# Side-chain substitutions in a nanobody directed at an inhibitor of g-type lysozyme

The target was an inhibitor of g-type lysozyme from Avibacterium, possibly a single domain of it, and the binder was a nanobody. All structures and outcomes were computational predictions rather than measurements.

Target sequence: MKRLMLPLLGLGALFTLAGCAESSSKTENVPQVVIENQGFIQHYKGKIVGYDFKSYHFKANAGQVVTLTLKTTGDAEAFLFDREGYIYGEPYVLPLSGDHEVRVAQPRNSARKGKSASYELEIKVE

Starting nanobody: QVQLVESGGGLVQAGGSLRLSCAASGSLRFIFKMGWYRQAPGKQRELVAAISGSGSIDYADSVKGRFTLSRDNAKNTVYLQMNSLKPEDTAVYYCNVDAIRDYWGQGTQVTVSS

Here is the predicted structure of the unmutated complex.
């Protein structure tokens, strides 16, 4: 009874039917790049001096909308690195899926003077 | 838009000197680093020398003591003085500016003959 149920038949038949049938469609199992962070908010605090800058990385999909909010004691600014047409404070539609970089830095006129700035950054992705 | 204008490449005998120039123009509210990379045929592009906004300079080991990077901040221009040139320095030299994105020059050929 249990020897027959060991299902050497069950494993063989199941493997044959399941293995061949279930894995027969390799297109069904084609890996997709899936970024799990669908909509989120990240908060950061920092301080920069002179020409220093901070980088913040996040993963998101093309078509998601990013909004940056920066509160600062000085001249710090936040922007999406390597994203043409980005305008601070405006929602920005991401053109690519994958890794994205926010930089917080001072403009060169402030950096050249050795100014310091403390800040709070919010990265909102929808 | 940012434009990079490179000059100073050419053909020189081993032991000779060349001076490369790269002037950056356009909307450059941020500049984090400026410098030079090079690429010989069949090889990967490699750093030659770069200067940070604060003035720190990083040189490839292969050029230390022979090459000098300098910057004119008023003109957004970097200069690479290349002395004691060797055939191994033969490559296309690319200006790079790290700002709101990476900007690259079209490249200038340096050829060092034996």
């Amino acid at each position: 009874m249990k020897r027959l149920m060991l299902p050497l038949l069950g494993l063989g038949a199941l493997f044959t039917l399941a293995g061949c049938a279930e894995s027969s469609s390799k297109t069904e199992n084609v890996p997709q790049v899936v970024i799990e962070n669908q909509g989120f908010i990240q908060h950061y605090k920092g301080k920069i001096v002179g020409y220093d800058f901070k980088s913040y990385h996040f993963k998101a999909n093309a078509g998601q909308v990013v909004t940056l909010t920066l509160k600062t004691t000085g001249d710090a600014e936040a922007f999406l690195f390597d994203r043409e047409g980005y305008i601070y404070g405006e929602p920005y539609v991401l053109p690519l899926s994958g890794d994205h970089e926010v930089r917080v830095a001072q403009p060169r006129n402030s950096a050249r003077k050795g100014k310091s700035a403390s800040y709070e950054l919010e990265i909102k992705v929808e | 838009q940012v434009q990079l204008v490179e000059s100073g490449g050419g053909l020189v005998q081993a032991g000779g000197s060349l001076r490369l120039s790269c002037a950056a123009s356009g909307s450059l509210r941020f500049i984090f680093k400026m410098g030079w990379y090079r690429q010989a045929p069949g090889k990967q592009r490699e750093l030659v020398a770069a200067i940070s906004g604060s003035g720190s300079i990083d040189y490839a080991d292969s050029v230390k003591g022979r090459f000098t990077l300098s910057r004119d901040n008023a003109k957004n221009t970097v200069y690479l003085q290349m002395n004691s040139l060797k055939p191994e320095d033969t490559a296309v030299y690319y200006c790079n500016v790290d700002a709101i994105r990476d900007y690259w020059g079209q490249g200038t050929q340096v050829t060092v003959s034996s």

The site comprised target strand residues E77, F79, L80, R103 and A105, loop residues Y51, D52, F53, F81, D82, E84, Q106 and P107, and helical R108. Numbering is sequential along each chain rather than by an antibody scheme. Each step made substitutions in the running best, initially the starting nanobody.

## 1. D98→S and I100→M

Owing to D98→S and I100→M in CDR3, the complex was predicted to strengthen, and both were carried forward. S98 gave up the salt bridge to target R103. M100, like isoleucine, packed against target F79 and kept a backbone hydrogen bond to D82, while binder S54 newly reached target Y51. Flexible methionine may have fitted the aromatic surface better, although its effect was not isolated.

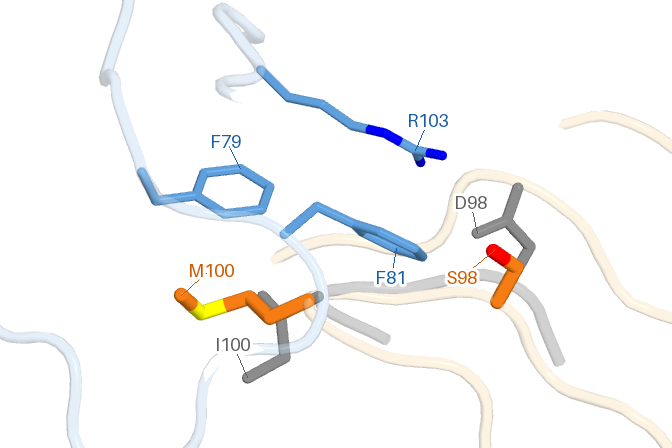
D98→S and I100→M beside target F79, F81 and R103, with old side chains gray, new ones orange and target residues blue. These views use one predicted model apiece and draw its polar contacts as dashes; only those that persist from model to model count as bonds in the text.

## 2. R29→H and F32→W

For the R29→H, F32→W variant in CDR1, binding probably deteriorated sharply. Histidine reduced the salt bridge with target E77 to a hydrogen bond. Tryptophan kept target A105 and reached Y51, but left F53, F79 and R103. The binder shifted, losing further CDR1 packing, which suggested that the larger ring fitted poorly.

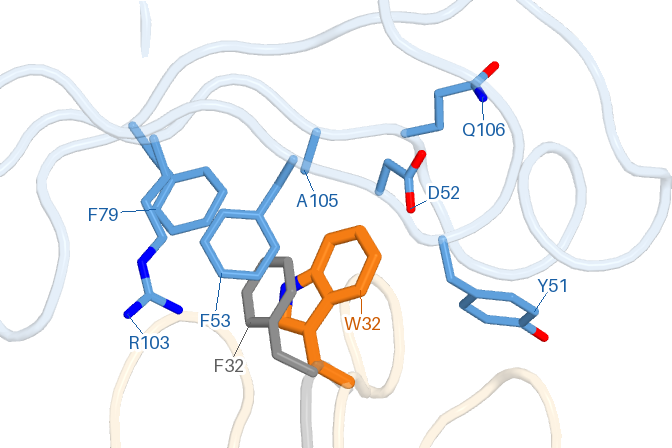
F32→W among target Y51, F53, F79, R103 and A105.

## 3. G53→L and S98→F

G53→L in CDR2 with S98→F in CDR3 appeared highly detrimental to predicted binding. The original residues had only grazed the target, G53 at Y51 and S98 at F81 and R103. The variant could not be placed reliably, so contacts offered no explanation.

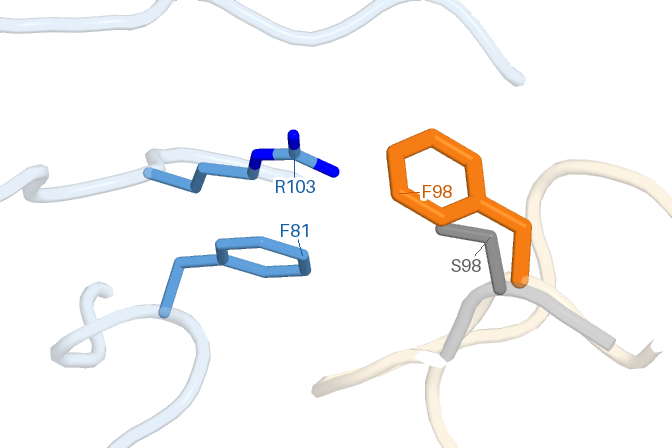
S98→F near target F81 and R103.

## 4. R29→V and F30→I

With R29→V and F30→I, the modelled binder fell far short of the running best. No dependable pose emerged. Valine could not reproduce the salt bridge to target E77, and isoleucine lacked the flat ring that had lain across target E77, F79, A105, Q106 and P107. Either loss could have unseated CDR1.

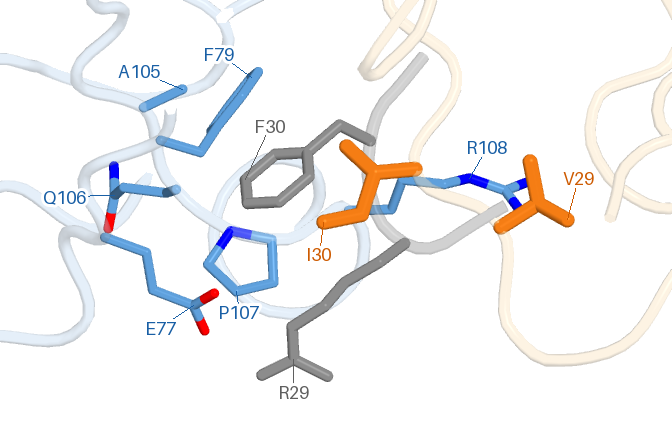
R29→V and F30→I laid onto the earlier pose, beside target E77, F79, P107 and R108.

## 5. S98→R and D102→L

Following S98→R and D102→L, the modelled complex strengthened, and this variant became the running best. R98 made no lasting contact. Whereas D102 had merely brushed target F81, leucine packed against F81 and D82 and hydrogen-bonded to D82 through the backbone. Binder R101 also packed against target E84. Replacing a carboxylate with a hydrocarbon beside an aromatic ring and an acid was the likelier source of the gain.

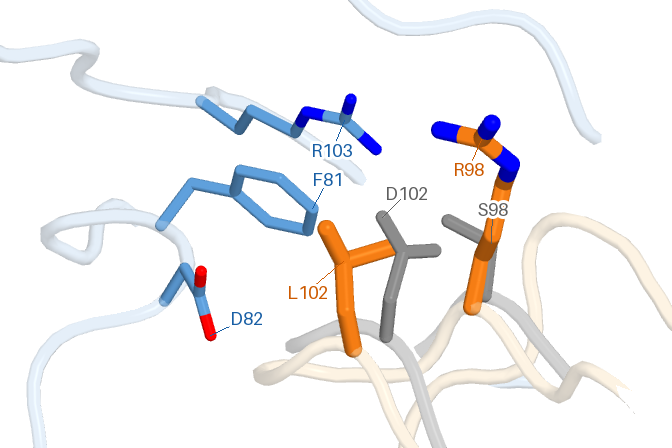
S98→R and D102→L beside target F81, D82 and R103.

## 6. F30→Y and L102→A

For the F30→Y, L102→A variant, predicted binding worsened greatly. Tyrosine preserved the packing of F30 and added a hydrogen bond to target E77, but alanine lost hold of target F81 and D82. The visible damage lay at position 102, although a cost of accommodating the hydroxyl could not be excluded.

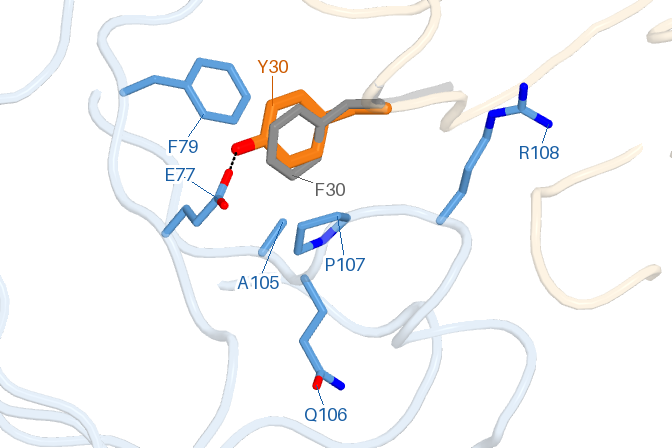
F30→Y against target E77, F79, A105, Q106 and P107.

## 7. F32→Y and L102→F

F32→Y with L102→F appeared detrimental to modelled binding. Y32 kept target F53 and hydrogen-bonded to R103, but no longer packed against F79 or A105. F102 retained target F81 while losing D82. Binder L28 and I31 also released target R108, and binder S54 left target Y51. Both larger side chains seemed to fit less closely.

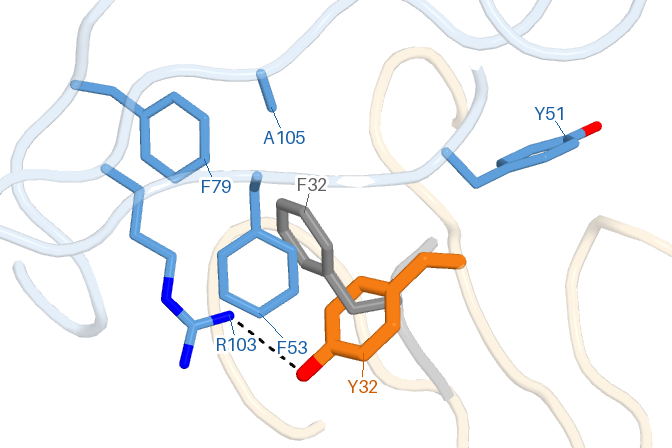
F32→Y near target F53, F79, R103 and A105.

## 8. G53→Y and R101→Q

Carrying G53→Y and R101→Q, the binder was predicted to underperform the running best. Y53 packed against target Y51 and R108, while binder S54 lost its contact with Y51. Glutamine still lay against target D82 and E84 but could not form arginine's salt bridges. The lost charge pairing plausibly outweighed the added packing.

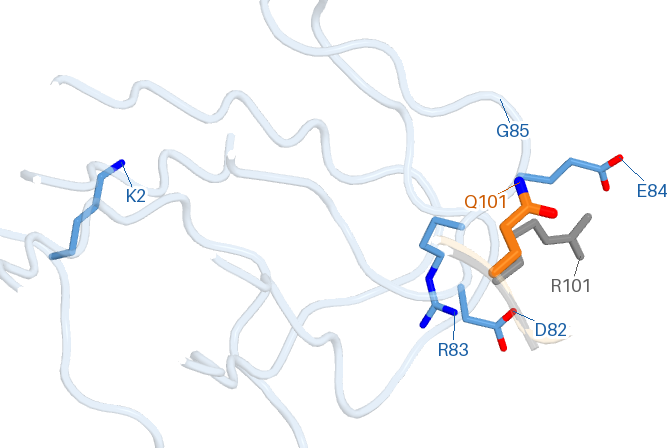
R101→Q beside target D82, R83 and E84.

## 9. I31→D and R101→D

With I31→D and R101→D, the predicted complex weakened severely. D31 lay against target R108, as isoleucine had, without forming a salt bridge. D101 hydrogen-bonded to the backbone of target R83 but brought negative charge close to D82, presumably turning attraction into repulsion.

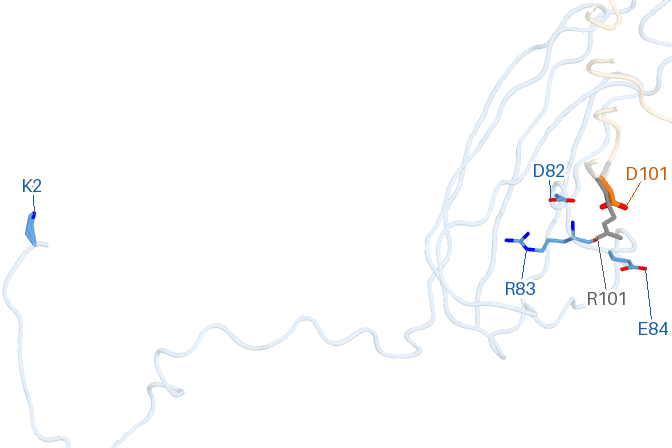
R101→D near target D82, R83 and E84.

## 10. I31→D and F32→R

For the I31→D, F32→R variant, binding probably suffered heavily. No credible pose was found. Charges had replaced neighbouring hydrophobic residues, and arginine may have been ill suited to the surface formed by target F53, F79, A105 and the positively charged R103.

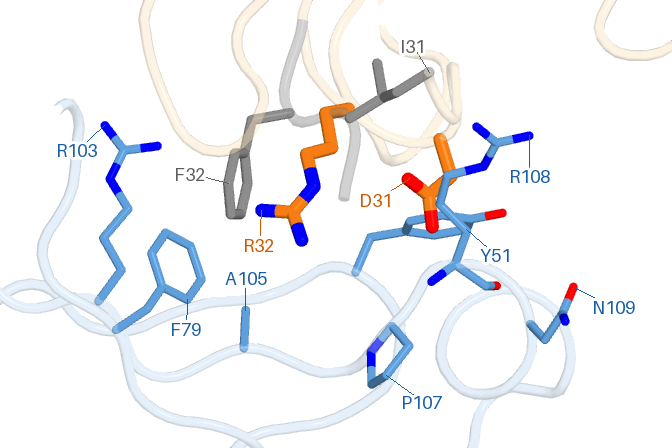
I31→D and F32→R laid onto the earlier pose, near target F79, R103, A105 and R108.

## 11. S54→I and R101→D

S54→I in CDR2 with R101→D appeared very damaging to computed binding. Isoleucine packed against target Y51, as serine had. D101 again forfeited the salt bridges to target D82 and E84 and sat near the like charge of D82. The recurrence alongside a different substitution pointed to the charge reversal.

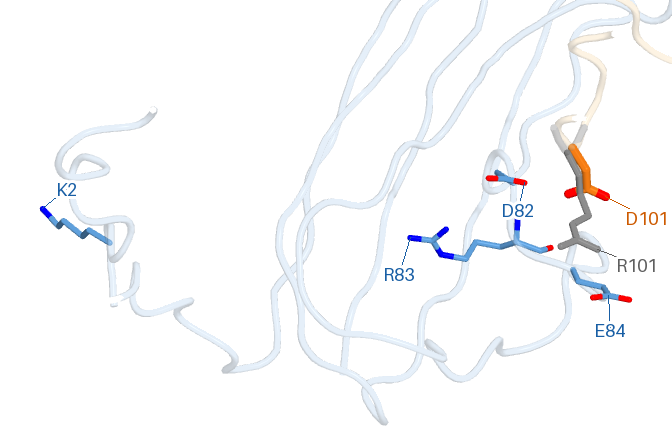
R101→D beside target D82, R83 and E84.

## 12. G53→F and R98→D

With G53→F and R98→D, the modelled binder outperformed the running best and replaced it. Binder F53 packed against target Y51, which glycine had scarcely reached. The restored D98 regained its salt bridge to target R103 and packed against F81. These gains apparently outweighed the loss of contacts from binder L28, F32 and S54 to target R108, R103 and Y51, respectively. Because step 1 had improved while removing D98, the aspartate seemed useful rather than essential.

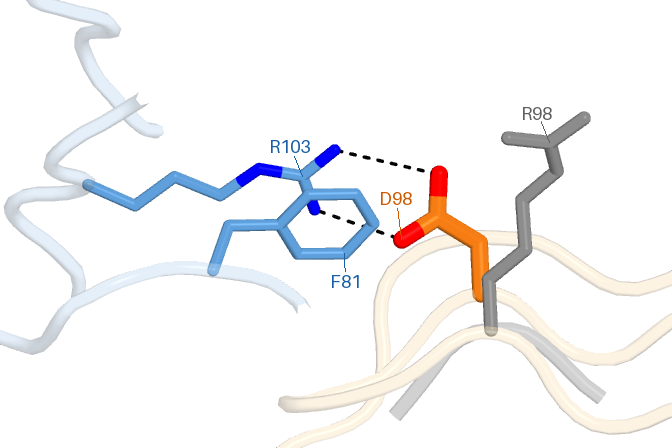
R98→D beside target F81 and R103.

## 13. F53→A and L102→D

Owing to F53→A and L102→D, the complex was predicted to weaken greatly. Alanine still touched target Y51, now joined by binder S54, but offered less surface. D102 lost the packing against target F81 and the backbone hydrogen bond to D82, consistent with step 5 in reverse.

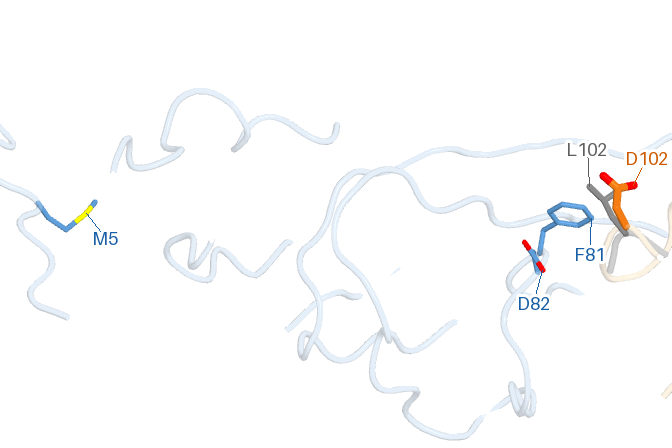
L102→D near target F81 and D82.

## 14. L28→F and F53→V

For the L28→F, F53→V variant, binding probably declined. Position 28 in CDR1 remained only marginally in contact with target R108. Valine kept target Y51, perhaps covering it less well than a ring. Binder R101 also lost its salt bridge to target D82, a change the local contacts did not explain.

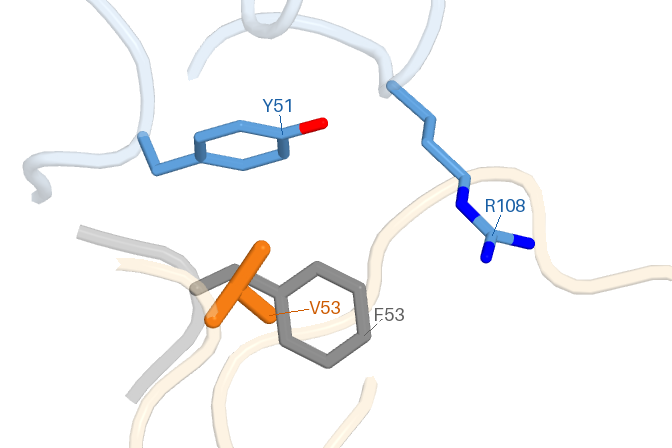
F53→V near target Y51 and R108.

## 15. L28→R and F30→L

L28→R with F30→L appeared strongly unfavorable to predicted binding. The binder had no reliable placement. As in step 4, an aliphatic side chain had replaced the broadly packed F30 ring, although new positive charge near target R108 may also have contributed.

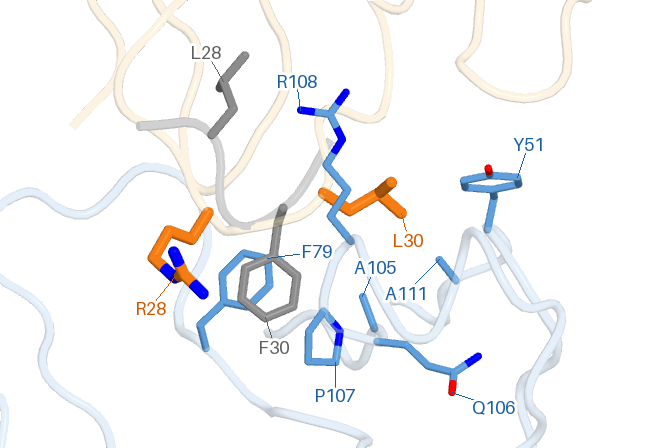
L28→R and F30→L near target F79, A105, P107 and R108.

## 16. I31→D and R101→H

Bearing I31→D and R101→H, the modelled binder performed far below the running best. D31 now formed a salt bridge with target R108, and binder F32 regained target R103. Histidine, largely uncharged at neutral pH, packed against target D82, R83 and E84 without salt bridges. The new CDR1 ion pair apparently could not compensate, and the loss of isoleucine may have carried its own cost.

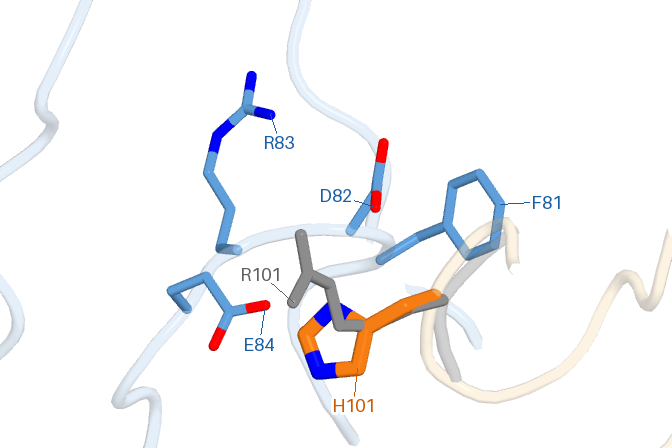
R101→H beside target D82, R83 and E84.

## The final design and the target's preferences

The best design overall came from step 12 and differed from the start by G53→F, I100→M and D102→L. Its interface was confidently modelled, and its predicted binding was far better than that of the starting nanobody.

Final nanobody: QVQLVESGGGLVQAGGSLRLSCAASGSLRFIFKMGWYRQAPGKQRELVAAISFSGSIDYADSVKGRFTLSRDNAKNTVYLQMNSLKPEDTAVYYCNVDAMRLYWGQGTQVTVSS

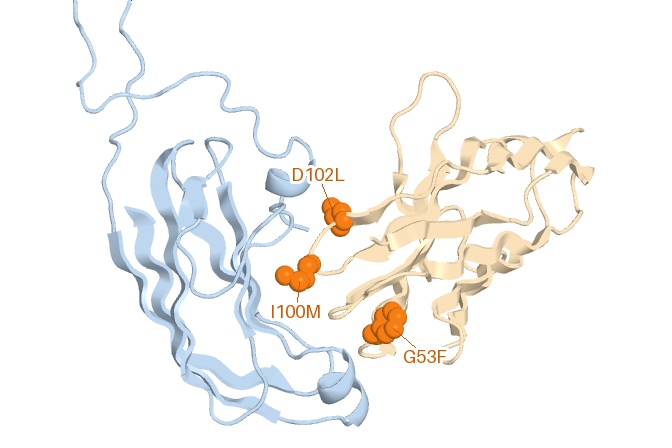
The final complex, with the target pale blue, the binder pale orange and side chains differing from the start as orange spheres.

Substitutions were always paired, so preferences at individual positions remained inferences. In CDR1, the predictions favored phenylalanines at 30 and 32 over target F79 and A105, with arginine at 29 paired to target E77 and isoleucine at 31 against target R108. Framework N76, never varied, also hydrogen-bonded to target R108. In CDR2, they favored phenylalanine at 53 against target Y51.

In CDR3, the predictions favored arginine at 101 for target D82 and E84, flanked by methionine at 100 against target F79 and leucine at 102 against target F81. Aspartate at 98 complemented target R103, although serine and arginine were tolerated. The changes to avoid were replacing either CDR1 phenylalanine, even with another aromatic residue, placing aspartate at 31, neutralizing or reversing the charge at 101, and exchanging L102 for a small, acidic or aromatic side chain.